Designing a minibinder against Anopheles gambiae general odorant-binding protein 67

The target is general odorant-binding protein 67 from Anopheles gambiae: HPGKDVLGCHNGTSITVDECCAIPMLANKTVIEKCKAAHPFKPPQNTDDKGPRGHPGECIAECIMKGMGALKNEKVDGPAFRKAIEPVVKANPAFAKLLDDTVKQCHESINVDSEFTRYVTKPVCKADAKAFINCVYGTLFEQCPTNVWTQKDGCTQLKDKIKKGCAYFALRKHGGRRMRPT

Our starting minibinder is: DDDDDDDELGLDSSYKGGQTDEEALNNAAFYQTLLRTYEFLKAKGATFEEAVIVYRRIFINFYKKFGVSPYYYLLFMPRIRRQQ

Structure prediction before any mutation:
Amino acid sequence: HPGKDVLGCHNGTSITVDECCAIPMLANKTVIEKCKAAHPFKPPQNTDDKGPRGHPGECIAECIMKGMGALKNEKVDGPAFRKAIEPVVKANPAFAKLLDDTVKQCHESINVDSEFTRYVTKPVCKADAKAFINCVYGTLFEQCPTNVWTQKDGCTQLKDKIKKGCAYFALRKHGGRRMRPT
Amino acid sequence: DDDDDDDELGLDSSYKGGQTDEEALNNAAFYQTLLRTYEFLKAKGATFEEAVIVYRRIFINFYKKFGVSPYYYLLFMPRIRRQQ
């Protein structure tokens, strides 16, 4: 449906970003699972206010960053994030320099207007963490080290989708929803 | 429809679990407007500081009229900084 996927993030690819660039998980899986459990997805509810509302993904991202010790005064703390991912950096030397540069760049860019958006909106959860995480992973994919990159049919299309604004995590699945037993 | 959402981090807000169809359309239109404005201001030689003022105004207008998410504004900013 065009209204659901205006950027084309979920249409038409037979492969996922992991098949082109195997980016290591930056956050502890236990923290991720706890945060997902604390902030389950809910269908949109009736509301009289047309302003932005708290979104489970924004809350989950904020929870994860808190669990990593990477938020300070409700702001992304880039140096703290970099410290928290040190074990991943050590285990994945091909990404070490890129992660250093990416964390610094994404932290700077998010903070340019983070204060502004906080005063304009009154969400339950802030968008900062989600935007930072997507900036990091999107940049890692776009600038995937050549010795990690695995060129397959569809990989160029996936890079184009990232450039158009698709979230990295929207591209970790084959186009459309995978079938599961229920 | 879906039986489970595989988004481990809950970060895919462009699919069913995060927004209505109308919200998705408005957020996409907002993001596209930011991209078009970036190209226009780049062609006019605007400094990054000058351009940020314009991007804020676009966000405020879309937020007041359509309730767009600040996430899309914050996603846009690092991207244009990298591209010049």

Every structure and binding outcome here is a computational prediction, not a measurement.

Round one makes E8P, Y15R, I60T and R79S, and the modelled interface deteriorates sharply. Originally, binder Glu8 forms a salt bridge with target Lys29, while Tyr15, Ile60 and Arg79 rest against the target's His10, Phe116 and Lys163, respectively. The variant cannot be placed reliably, so no single substitution can be blamed. The start remains the running best.

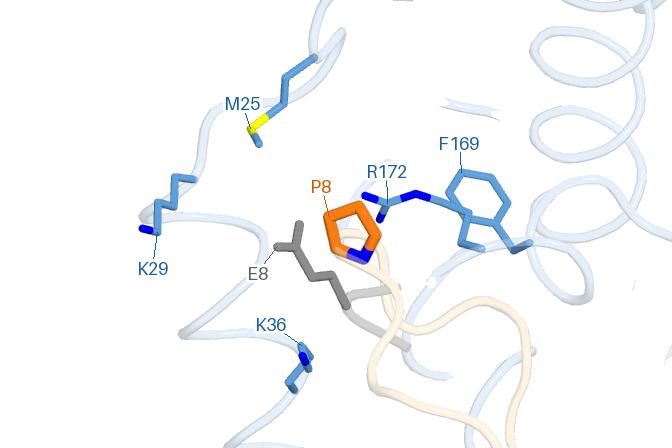
E8P is shown with the old side chain gray, the new one orange, and target residues including Lys29, Lys36 and Arg172 blue. The close-ups each come from a single predicted structure, whose polar contacts are dashed; the text goes by what most predictions agree on, which may be fewer bonds.

Round two tries D3Y, D5Q and L74V, and predicted binding is far weaker. Binder Asp3 pairs with target Arg177, and binder Leu74 nestles among target Thr117, Ala127, Asp128 and Ala131. Removing that charge or shortening the leucine could hurt, but there is no dependable new structure to check.

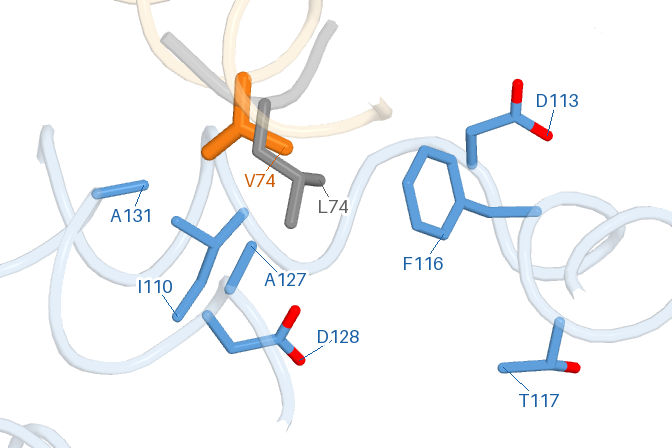
L74V is shown with target Thr117, Ala127, Asp128 and Ala131.

With S13D and Y71F in round three, the modelled interface improves greatly. In the binder's loop, Asp13 keeps serine's contact with target His55 and adds a salt bridge to Lys130 and a hydrogen bond to the Gly57 backbone, despite the nearby negative charge of Glu58. On the binder's fourth helix, Phe71 retains target Lys130 and Ala131 and also reaches Asn134 and Ala167, perhaps fitting better without the hydroxyl. Their contributions are not separated, and both carry forward.

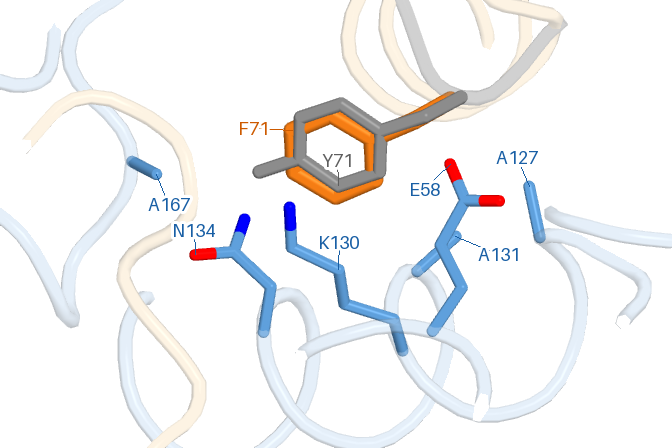
Y71F is shown with target Lys130, Ala131, Asn134 and Ala167.

Round four brings E8P, Y15K, D21E and L35I, and predicted binding is stronger. Binder Pro8 gives up glutamate's salt bridge to target Arg172 but still lies against it, and its backbone hydrogen-bonds to target Lys36. Binder position 15 moves from target His10 and His174 to Phe41, Glu21 stays against target Lys4, and binder Ile35 makes no lasting contact. Proline may steady the loop, though that is untested. All four join the running best.

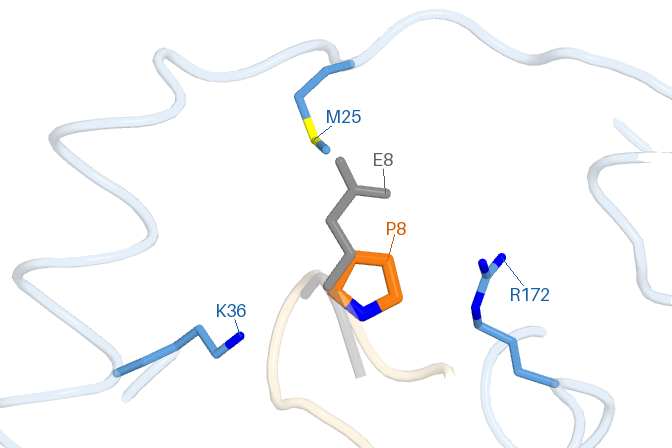
E8P is shown with target Met25, Lys36 and Arg172.

In round five, S14N, K16I, V52D and M77R make the modelled interface deteriorate badly. Binder Asn14, Ile16 and Arg77 gain contacts with target His10, Phe41 and Ser109. On the third helix, however, position 52 loses its packing against target Asp113. Repulsion between the two aspartates may outweigh the gains.

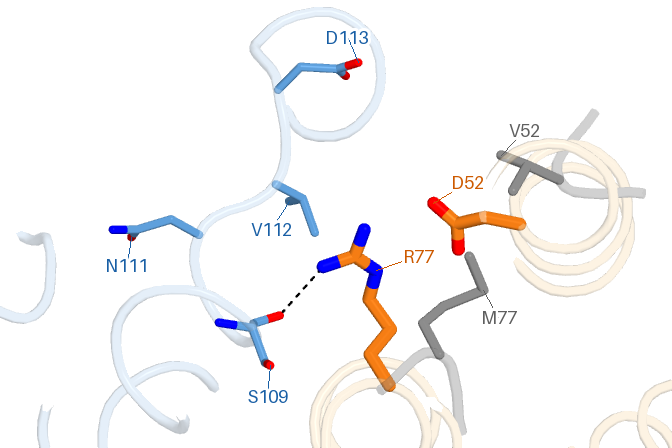
M77R and V52D are shown with target Ser109, Val112 and Asp113.

Round six tests D13S, Y73F and L75A, and predicted binding is essentially unchanged. Binder Ser13 replaces the salt bridge to target Lys130 with a hydrogen bond, Phe73 loses tyrosine's hydrogen bond to target Asp113 but keeps its packing, and binder position 75 stays peripheral. Neither lost bond seems indispensable. The running best stands.

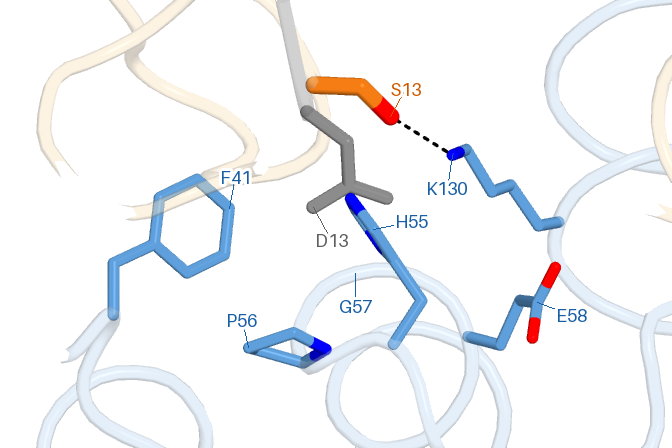
D13S is shown with target His55, Gly57, Glu58 and Lys130.

Round seven introduces D6Q, G10E, L75Q and P78N, and the modelled interface holds about level. Binder Gln75 and Asn78 hydrogen-bond to the target backbone at Gly165 and Ala131. Meanwhile, binder position 6 loses its backbone bond to target Arg172, and Glu10 only grazes the target. Gains and losses may cancel, and nothing is kept.

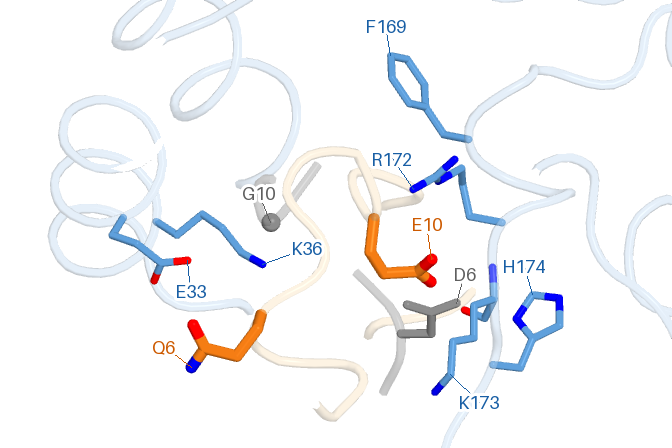
D6Q and G10E are shown with target Glu33, Lys36, Phe169 and Arg172, the old binder overlaid on the new pose.

Round eight combines S14T, L75Q and R79Y, giving stronger predicted binding. Where binder Leu75 merely brushes the surface, glutamine's amide hydrogen-bonds to target Asn134 and its side chain meets Ala167. Binder Tyr79 loses arginine's hydrogen bond to the backbone of target Lys164 but lies across both Lys164 and Gly165. Binder Thr14 has no consistent partner, so the two fourth-helix changes are the likelier contributors. We keep all three.

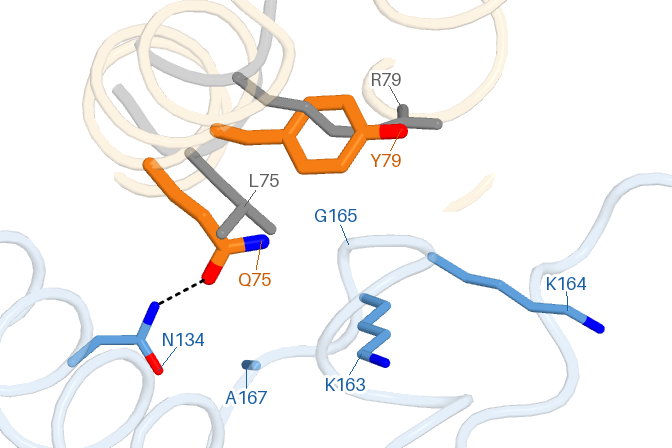
L75Q and R79Y are shown with target Asn134, Lys164, Gly165 and Ala167.

After K16F and Y79N in round nine, the modelled interface deteriorates severely. Binder Lys16 only skims target Phe41, whereas Tyr79 covers target Lys164 and Gly165. Losing that ring is a plausible cause, although the variant's placement is too uncertain to show it.

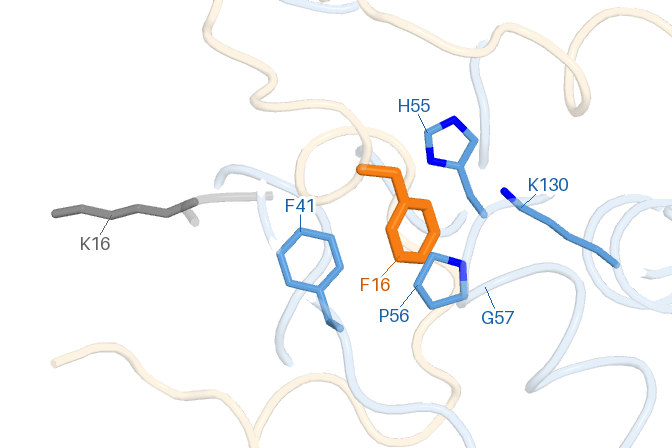
K16F is shown with target Phe41, His55 and Pro56, the old binder overlaid on the new pose.

Round ten pairs K15I with Y79Q, and predicted binding is much weaker. These substitutions remove the binder lysine lying on target Phe41 and, again, the tyrosine ring, and no trustworthy pose emerges. Suspicion falls on position 79, but each replacement there has come with a loop change.

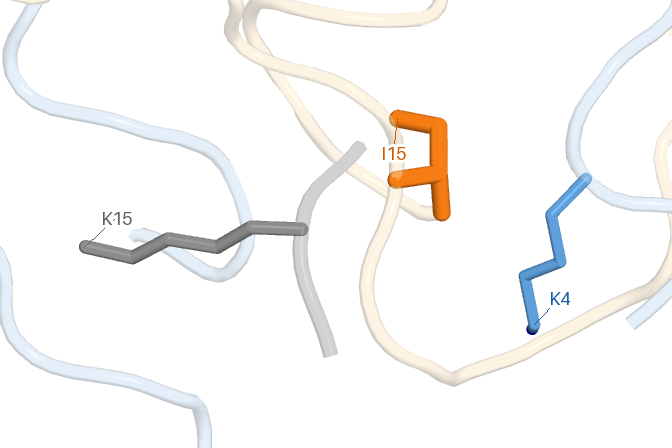
K15I is shown with target Lys4, the old binder overlaid on the new pose.

Round eleven makes I35M, R36D, F40A and P70A, leaving predicted binding about the same. The first three sit on the binder's second helix and have little or no contact with the target, before or after. Binder Ala70 keeps proline's contact with target Thr117 but loses Thr121, apparently at little cost. None carries forward.

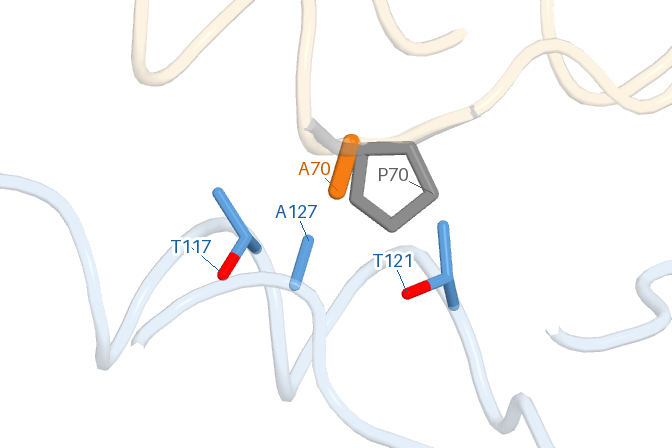
P70A is shown with target Thr117, Thr121 and Ala127.

Round twelve makes L9Y alone, and the modelled interface improves slightly. In the binder's loop, Leu9 sits against target Ile32 and Tyr137. Tyrosine preserves that packing, adds target Met25, and hydrogen-bonds to Tyr137 and the backbone of Leu26 and Ala27. This site seems to suit a ring with a polar tip, since it offers both greasy surface and hydrogen-bond partners. Tyr9 enters the running best.

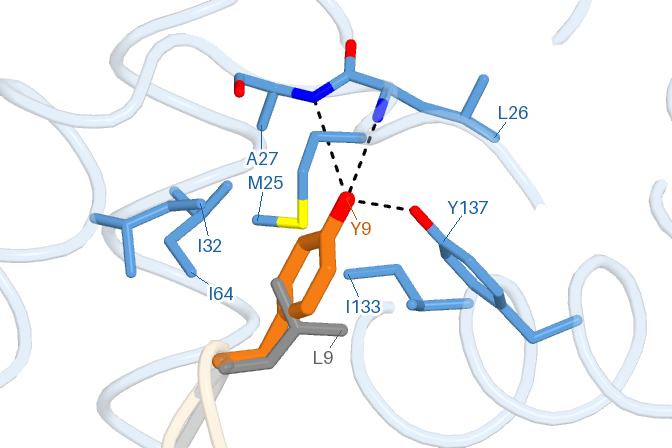
L9Y is shown with target Met25, Leu26, Ala27, Ile32 and Tyr137.

With D12M, V52R and P78F in round thirteen, predicted binding is weaker. Binder position 12 shifts from target Phe169 to Arg172, Lys173 and His174. Binder Arg52 hardly reaches target Asp113 despite its opposite charge, and Phe78 keeps target Cys135 but loses Ser109 and Ile110. Binder Asp13 also loses its contacts with target His55 and Gly57, suggesting a disturbed loop. The set is dropped.

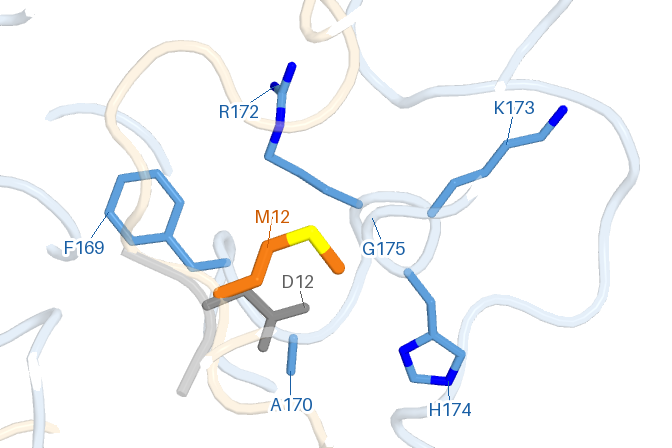
D12M is shown with target Phe169, Arg172, Lys173 and His174.

Round fourteen tries V52H, and the modelled interface is roughly as good as before. Histidine makes only glancing contact with target Asp113, where valine packs. That packing therefore looks dispensable, so the earlier setbacks involving binder position 52 may reflect charge or the accompanying substitutions. Valine stays.

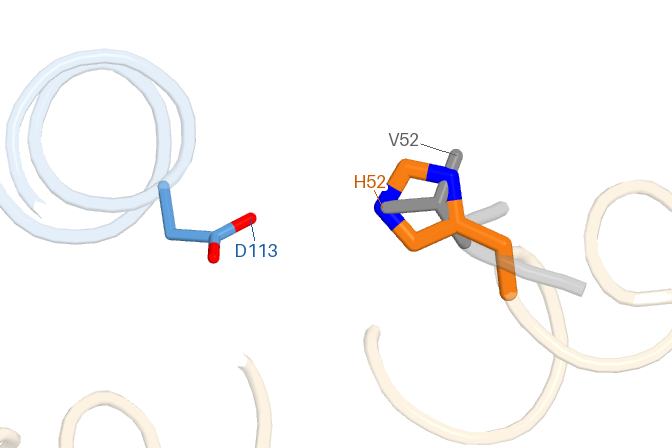
V52H is shown with target Asp113.

In round fifteen, D2Y and R82K leave predicted binding little changed. Binder Tyr2 finds target Arg178 and Met179, where aspartate has no regular partner. Binder Lys82 keeps the salt bridge to target Glu142 but loses arginine's hydrogen bond to Thr139, suggesting that charge matters most here. Neither is adopted.

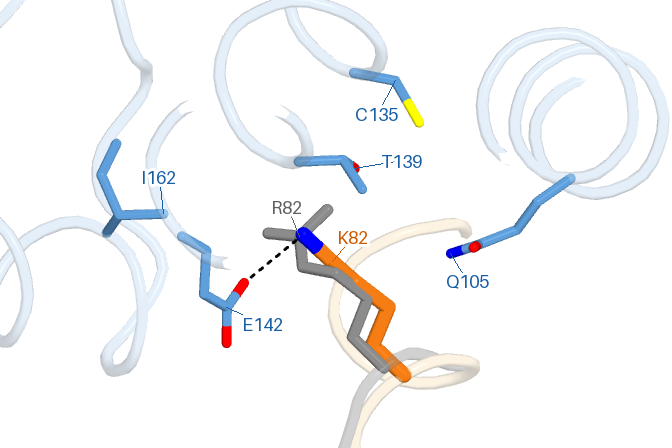
R82K is shown with target Thr139 and Glu142.

The best design overall comes from round twelve and carries E8P, L9Y, S13D, S14T, Y15K, D21E, L35I, Y71F, L75Q and R79Y. Its predicted binding is far stronger than the start's, and its interface is modelled with confidence.

Its sequence is: DDDDDDDPYGLDDTKKGGQTEEEALNNAAFYQTLIRTYEFLKAKGATFEEAVIVYRRIFINFYKKFGVSPFYYLQFMPYIRRQQ

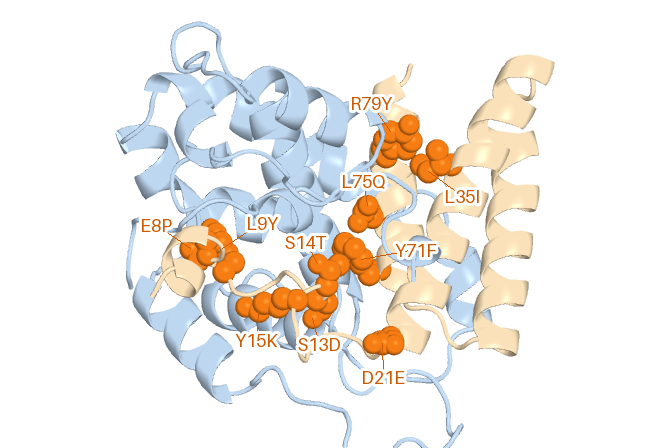
The whole final complex is shown with the target pale blue, the binder pale orange, and side chains that differ from the start as orange spheres.

So what does this target want? In the binder's loop, the predictions favor tyrosine at 9, the only gain traced to a single substitution, and a small one. The best model also has proline at 8, a hydrophobic leucine at 11 against target Ile60, Ile133 and Phe169, and a polar partner for target Lys130 at 13, where aspartate is kept but serine may suffice.

Along the binder's fourth helix, the favored combination is phenylalanine at 71 and leucine at 74 around target Ala131, glutamine at 75 and tyrosine at 79 near target Gly165, and a positive charge at 82 facing target Glu142. On the third helix, binder Arg56 pairs with target Asp113, while binder Phe59 and Tyr63 cover target Val120, though these three are never varied.

The predictions argue against a charge at binder position 52, against serine, asparagine or glutamine at 79, and against shortening Leu74. Each warning remains tentative, because each comes from substitutions made in groups.